How does a small helical protein grip a surface that mixes exposed hydrocarbon with polar backbone and positive charge? The site on this DUF982 domain-containing protein, from the Rhizobium/Agrobacterium group, is mostly strand and loop. Its valines and leucines offer nonpolar surface, but any polar group covered along with them gives up water and may need a new partner. The binder is a 72-residue minibinder. All structures and binding effects here are computational predictions, with no experimental measurement behind them.

Target sequence: MIRDAVVRVSADLNWNEPVSAVSRGLVLVTINGPAEAFDFLSNEWPARQGLIFEDARKAAMDALQGASRPADARSAFITACEDAGCLVRQIASR

Starting binder: MSEEFRRALEELAREDGMSPEEALRILREIYESRLSRDAGGELYARRIARRFKNPDLFFRIFVLFVQDELAQ

Here is the predicted structure of the unmutated complex.
Amino acid sequence: MIRDAVVRVSADLNWNEPVSAVSRGLVLVTINGPAEAFDFLSNEWPARQGLIFEDARKAAMDALQGASRPADARSAFITACEDAGCLVRQIASR
Amino acid sequence: MSEEFRRALEELAREDGMSPEEALRILREIYESRLSRDAGGELYARRIARRFKNPDLFFRIFVLFVQDELAQ
């Protein structure tokens, strides 16, 4: 699928530290970079799609297109997950 | 179990008229059913989740449960 190929090519933009969040389907998902963040926001989002959601989705796409830094997309994604209440902060690293 | 999660679990249980132990059992059942990520597990988890009267509170508590599980 073309979408799957874009995700694989964009893995080079992945974050050093992933973000964990609970999806609409009640699944713990590990998001490793802007491509996975865009997919999660587009297909798995557990809350309403307000302005903070839209900003995060745009930041992820901008990073994929080289218009912003992957770290900016990570920050926007975390902010959206916090607003939606789906962010999982791991207390102990494994 | 974190103190934050314990307080939240007790609130969820009280809201829905069940014991904290029963609420915890249901949360764990949902969590375990979703480890496989298949569509059958999603339908099962959604059916079980309907036992809670307040979906927004449930989702928030479920996220805290997952966080607490990972800390152990």
């Amino acid at each position: 699928m073309i979408r799957d190929a874009v995700v694989r090519v964009s893995a080079d933009l992945n974050w050093n530290e992933p973000v964990s969040a609970v999806s609409r389907g009640l699944v713990l998902v590990t998001i490793n970079g802007p491509a996975e963040a865009f997919d999660f926001l587009s297909n798995e989002w557990p809350a309403r799609q307000g302005l903070i959601f839209e900003d995060a989705r745009k930041a992820a796409m901008d990073a994929l297109q080289g218009a912003s830094r992957p770290a900016d997309a990570r920050s926007a994604f975390i902010t959206a997950c916090e607003d939606a209440g789906c962010l999982v902060r791991q207390i102990a690293s494994r | 179990m974190s103190e934050e999660f314990r307080r939240a679990l007790e609130e969820l249980a009280r809201e829905d008229g069940m014991s904290p132990e029963e609420a915890l059992r249901i949360l764990r059942e949902i969590y375990e059913s979703r480890l496989s990520r298949d569509a059958g597990g999603e339908l099962y988890a959604r059916r079980i989740a309907r036992r809670f009267k307040n979906p927004d509170l449930f989702f928030r508590i479920f996220v805290l449960f997952v966080q607490d599980e990972l800390a152990q």

At the start, the binder's fourth helix lays F58, F59, F62, V63, V66 and L70 across a patch that includes target V22, L26, L28, C86 and V88. Binder R34 and R37 hydrogen-bond to the target backbone at G25 and L28, and binder Q67 does so at R89. Each trial mutates the incumbent, meaning the best design so far. All mutations are in the binder.

## Trial 1

With F58V, F59H, F62H and L70V in helix 4, affinity probably sinks below the incumbent's. Both histidines find hydrogen bonds to the target backbone, H59 at V22 and S23, and H62 at L26. However, binder V58 no longer reaches target L26, H62 loses target V22, and V70 loses target L28. The new polar contacts apparently fail to repay the lost nonpolar coverage. The starting design stays.

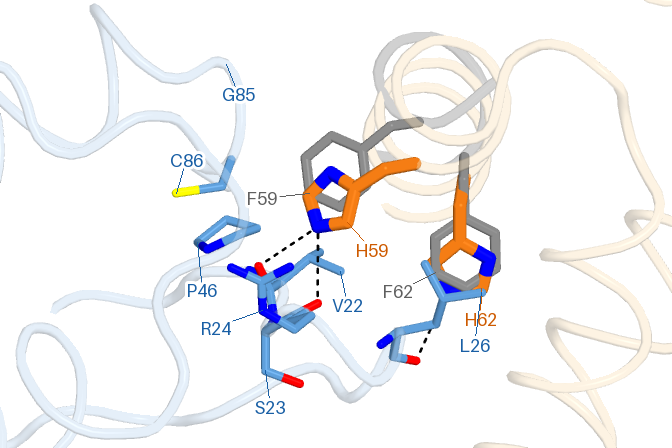
Binder F59H and F62H, old side chains in gray and new in orange, with target V22, S23, L26, P46 and C86 among the residues in blue. The close-ups each come from a single predicted structure, whose polar contacts are dashed; only those that persist from model to model count as bonds in the text.

## Trial 2

The combination of L35Q, F62Y and Q67E is predicted to help binding. Binder Y62 keeps the ring against target V22 and L26 and adds a hydrogen bond to the L26 backbone. Binder E67 retains the backbone bond to target R89 and also touches V88. Position 35, in helix 2, stays off the interface. Adding a polar contact without surrendering nonpolar ones is a plausible explanation, though no mutation is isolated. All three enter the incumbent.

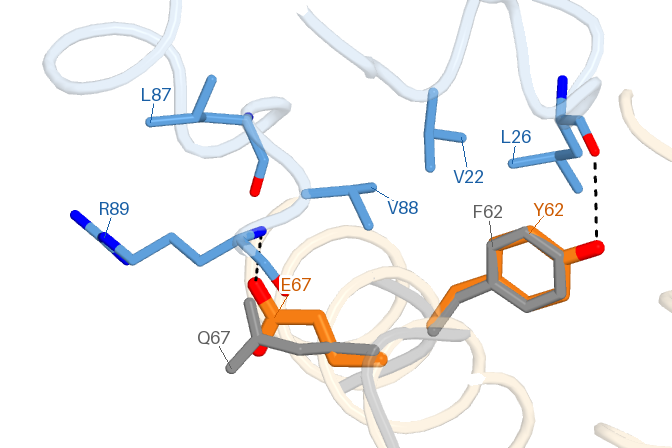
Binder Q67E and F62Y with target V22, L26, V88 and R89.

## Trial 3

The binder bearing R34N, S36G, R51S and E67Q is expected to engage the target less tightly than the incumbent. Binder N34 hydrogen-bonds to the backbone of target G25 and L26, but lacks arginine's long stem, which lay against L26 and V27. Binder Q67 loses target R89, although glutamine reached it in the starting design. Positions 36 and 51 make no lasting contact. Either loss could contribute, and the set is dropped.

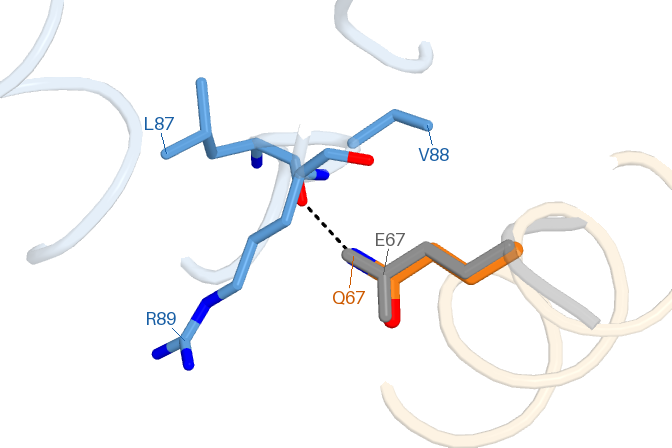
Binder E67Q beside target L87, V88 and R89.

## Trial 4

R34P, E42R, A45T and L70I together seem, in the prediction, to hurt binding. Proline at binder position 34 gives up contact with target G25, L26 and V27, and may also distort helix 2. Binder R42 loses a faint contact with target G25, T45 settles against target L26, and I70 covers target L28 as leucine did. The proline is the likeliest culprit. The incumbent stands.

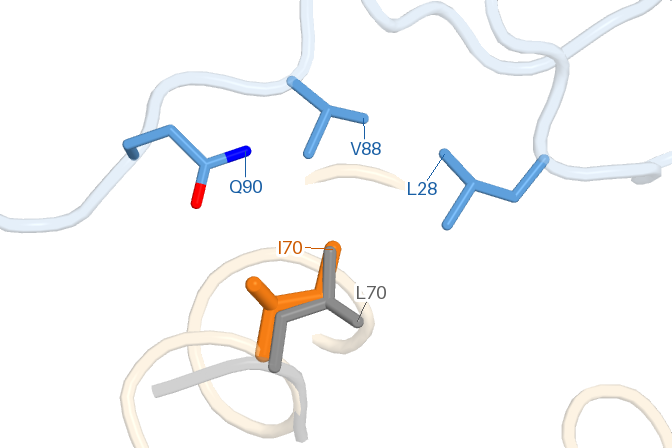
Binder L70I with target L28, V88 and Q90.

## Trial 5

Given A49Q, the binder is predicted to bind about as strongly as before. The longer side chain reaches from helix 3 to target L26, which alanine did not. That leucine already has several binder residues around it, so another may add little. The mutation is not kept.

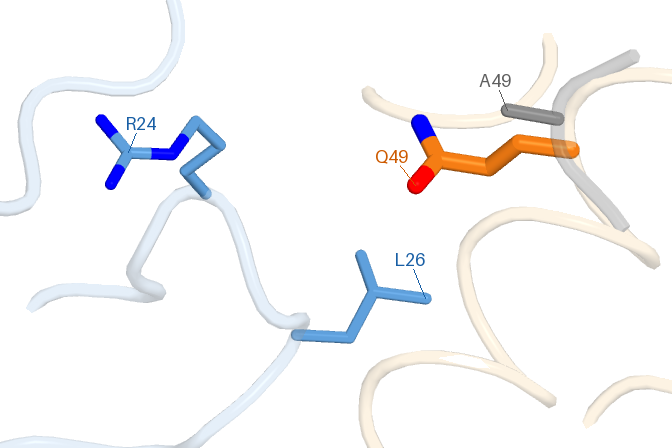
Binder A49Q near target R24 and L26.

## Trial 6

Modelling R34T, R37K, E42F and F59A suggests much poorer binding. The variant has no reliable placement on the target, so its contacts cannot be read. In the incumbent, binder R34 and R37 lie along target V27, E42 grazes target G25, and F59 spans target V22, L26, P46 and C86. Disturbing both regions at once may leave too little to anchor the binder. Nothing is carried forward.

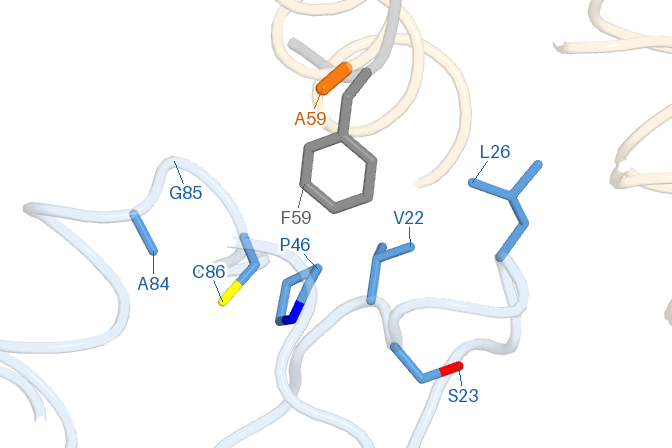
Binder F59A, with the variant laid onto the earlier design's pose, near target V22, L26, P46 and C86.

## Trial 7

The V63A variant's predicted affinity falls far below the incumbent's. In the middle of helix 4, valine touches target V22 and C86, whereas alanine reaches only C86. Binder E67 also loses its hydrogen bond to target R89, and new contacts from binder F59 and R60 do not compensate. This single mutation shows how much position 63 matters, probably because its branched side chain fills a gap and helps seat the helix. Valine stays.

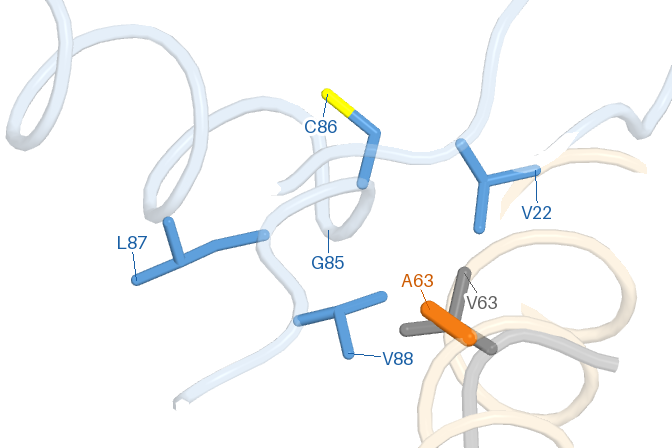
Binder V63A with target V22, G85, C86 and V88.

## Trial 8

The R34I change is computed to be roughly neutral for binding. Isoleucine preserves contact with target L26 and V27 but cannot make arginine's hydrogen bond to G25. Binder Y62 loses its backbone bond too, while binder R46 no longer sits near the like-charged target R24. Considering the asparagine, proline and threonine variants, nonpolar reach may matter more here than hydrogen bonding, though those carried other mutations. The incumbent keeps R34.

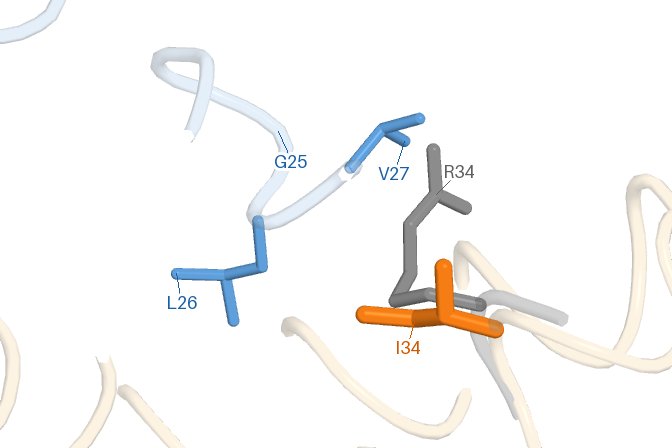
Binder R34I against target G25, L26 and V27.

## Trial 9

The binder bearing E15R, R46M, N54D and F59R engages the target more tightly than the incumbent, according to the prediction. In helix 3, M46 replaces a positive charge near target R24 with a neutral chain that rests on target G25 and L26. Binder R59 leaves the phenylalanine's partners V22 and L26, lies along target P46, A47 and G85, and hydrogen-bonds to the backbone of P46 and A84. Arginine suits such a spot because its tip can donate to exposed carbonyls.

Binder R60 gains a backbone bond to target D83 and V63 gains target V88, while Y62 loses its hydrogen bond. Positions 15 and 54 stay clear of the target. Charge relief and the new bonds could both contribute, and all four mutations are adopted.

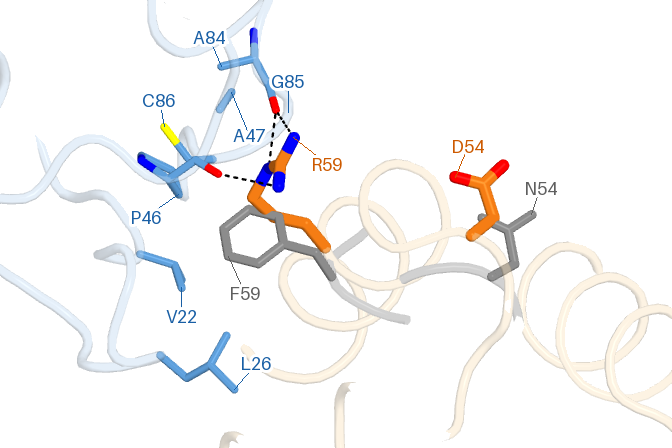
Binder F59R and N54D with target V22, L26, P46, A47, A84 and G85.

## Trial 10

I61V appears to help binding in the model. Neither side chain at this helix 4 position holds a contact with the target. Elsewhere, binder A71 gains target I91, while R60 lets go of target D83 and G85. The helix may settle differently, but the contacts do not clearly explain the gain. V61 joins the incumbent.

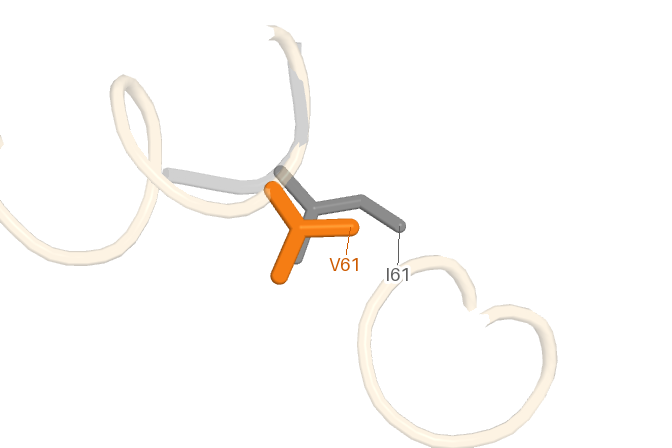
Binder I61V, with no target residue close enough to be drawn.

## Trial 11

With I30V, M46A, E67K and Q72E, the binder is expected to bind far less strongly. Binder V30 only brushes target L26, and A46 loses methionine's contacts with target R24 and G25. Binder K67 loses target R89, perhaps through charge repulsion, while position 72 remains unengaged. Binder E42, F58 and R59 also shed contacts, so the loosening is widespread. The incumbent is unchanged.

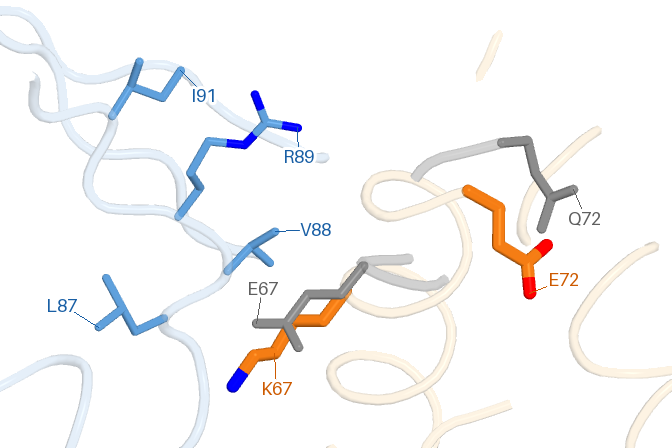
Binder E67K and Q72E near target V88, R89 and I91.

## Trial 12

Evaluating R37P, E42D, V66S and A71L points to much poorer predicted binding, and the model cannot place this variant with confidence. The mutations strike binder residues that held target V27 and L28 (R37), G25 (E42), L28 and V88 (V66), and I91 (A71). Proline may constrain the binder's loop, and serine is a poor match for a nonpolar patch, but the causes cannot be separated. The set is discarded.

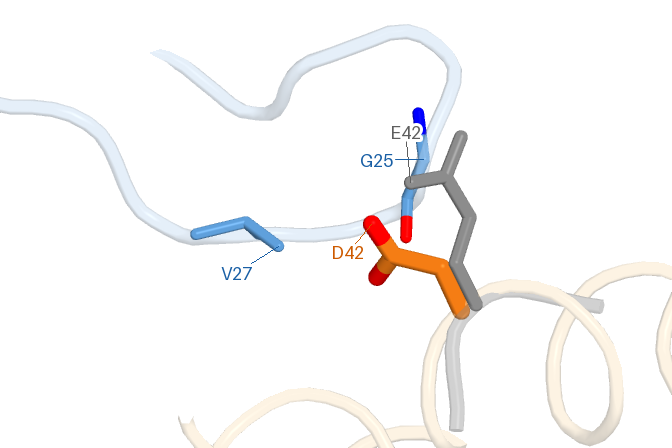
Binder E42D, with the variant laid onto the earlier design's pose, beside target G25 and V27.

## Trial 13

For A45L, V63I, E67K and A71R, affinity probably drops far below the incumbent's. Binder I63 keeps target V22 but loses C86 and V88, so greater bulk brings less contact. Binder K67 again loses target R89, R71 loses target I91, and L45 finds no partner. R59 gains backbone bonds to target V22 and S23, but binder I30, R37 and E42 lose contacts. The larger side chains may be displacing the binder, and none is kept.

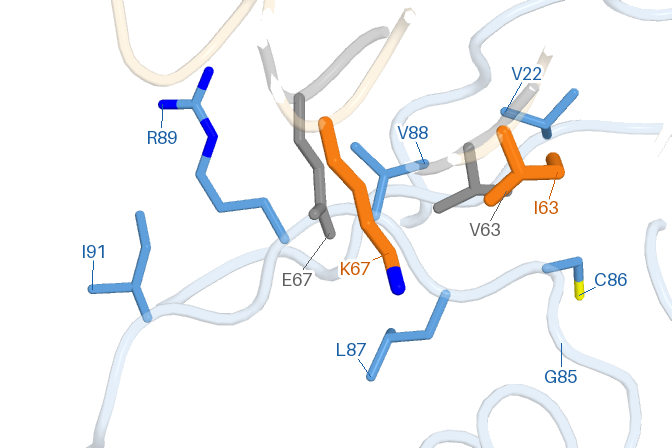
Binder V63I and E67K with target V22, C86, V88 and R89.

## Trial 14

The R50A change is predicted to leave binding about level. This helix 3 position has no persistent target contact with either side chain, which fits the result. The incumbent retains arginine.

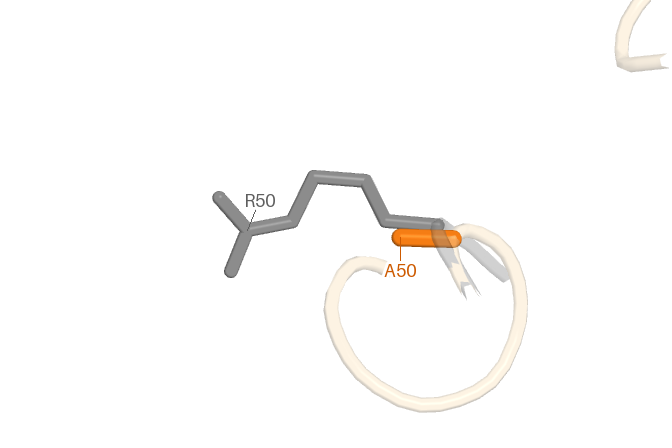
Binder R50A, with no target residue near enough to show.

## Trial 15

The binder bearing A45G, R59M and Y62W is modelled as engaging the target far less tightly than the incumbent. Methionine cannot supply arginine's hydrogen bonds to target P46 and A84, and it touches only V22. Binder W62 matches the incumbent's tyrosine, contacting target V22 and L26 and bonding to the L26 backbone. G45 still skims target L26, but binder I30 and R34 lose it. Removing R59 is a plausible cause, though glycine could also weaken helix 3. The incumbent holds.

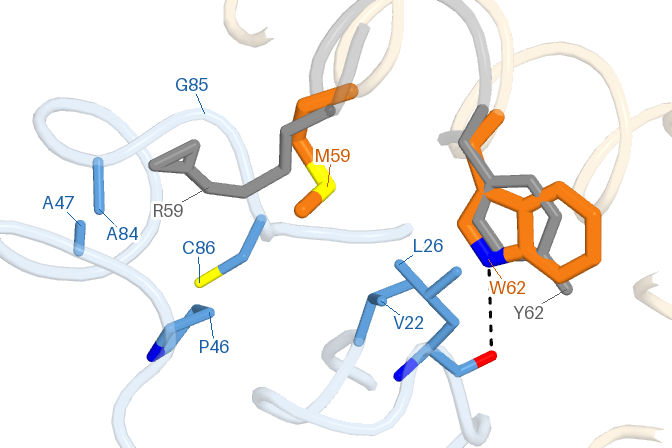
Binder R59M and Y62W with target V22, L26, P46 and A84.

## Trial 16

By prediction, D16N seems to matter little for binding. The position is in helix 1 and does not engage the target before or after, so its charge appears dispensable. The mutation is not adopted.

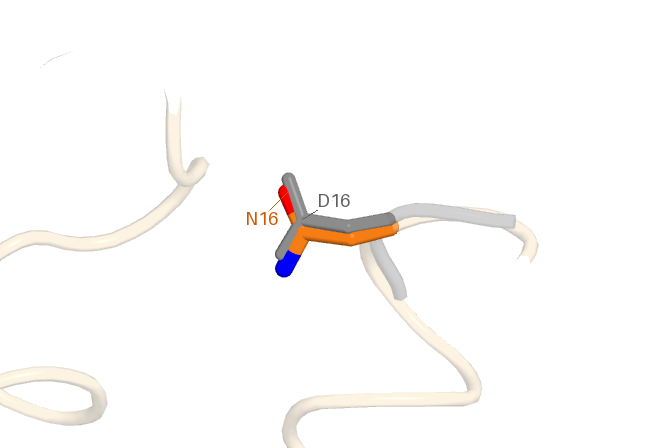
Binder D16N, with no target residue within drawing range.

## Trial 17

If given E42R, R59N, R60L and V63E, the binder is predicted to bind much less strongly. No dependable complex emerges. Asparagine is probably too short to reproduce binder R59's contacts, and E63 would put a charge where valine meets target V22, C86 and V88. Binder E42 and R60, which touched target G25 and G85 respectively, are replaced as well, so blame remains shared. The incumbent stays.

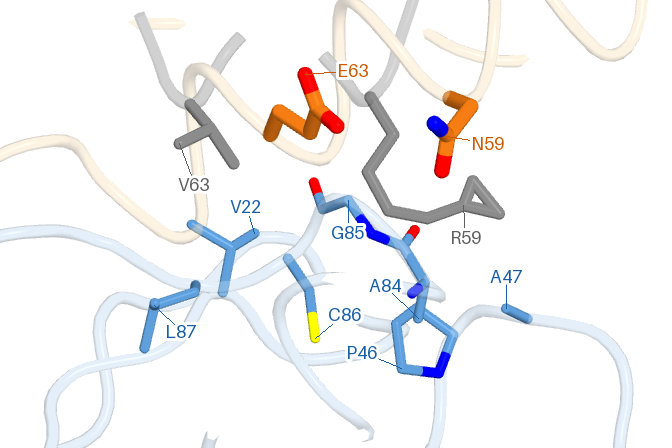
Binder R59N and V63E, with the variant laid onto the earlier design's pose, near target V22, P46, A84 and C86.

## The resulting design

The overall best is the trial 10 design, carrying E15R, L35Q, R46M, N54D, F59R, I61V, F62Y and Q67E. It is predicted to bind far better than the start, with a confidently modelled interface.

Final binder: MSEEFRRALEELARRDGMSPEEALRILREIYESRQSRDAGGELYAMRIARRFKDPDLFRRVYVLFVEDELAQ

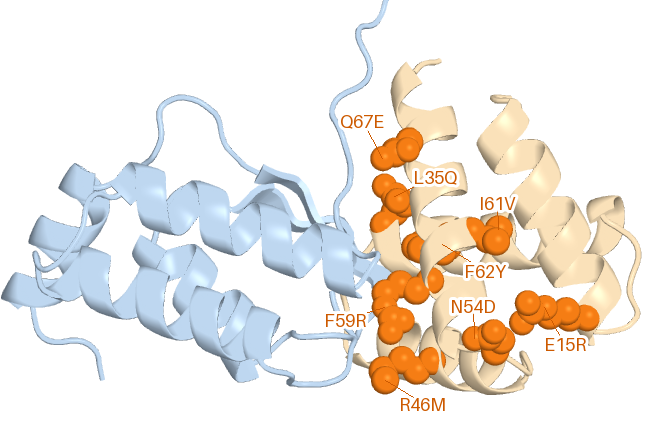
The whole final complex, with the target in pale blue, the binder in pale orange and side chains that differ from the start as orange spheres.

## What the target wants

The predictions favor continuous nonpolar cover over target V22, L26, L28, C86 and V88, supplied by binder I30, F58, Y62, V63, V66 and L70. Valine at 63 has the clearest support, since alanine alone is very costly. At binder position 34, either arginine or isoleucine provides enough reach to the strand.

Around this core, they favor side chains that meet the target backbone: arginine at 59 for target P46 and A84, tyrosine at 62 for target L26, and glutamate at 67 for target R89. Neutral methionine at 46 suits the neighborhood of target R24. These preferences come from grouped mutations and are less certain. Binder D56 also forms a salt bridge with target R48, though no trial tests it.

The predictions argue against shrinking core side chains or making them polar, and against proline at binder 34 or 37. They also disfavor designs with lysine at 67, near target R89. Extra contacts alone do not ensure a predicted gain, and a small change off the interface, such as I61V, can still provide one.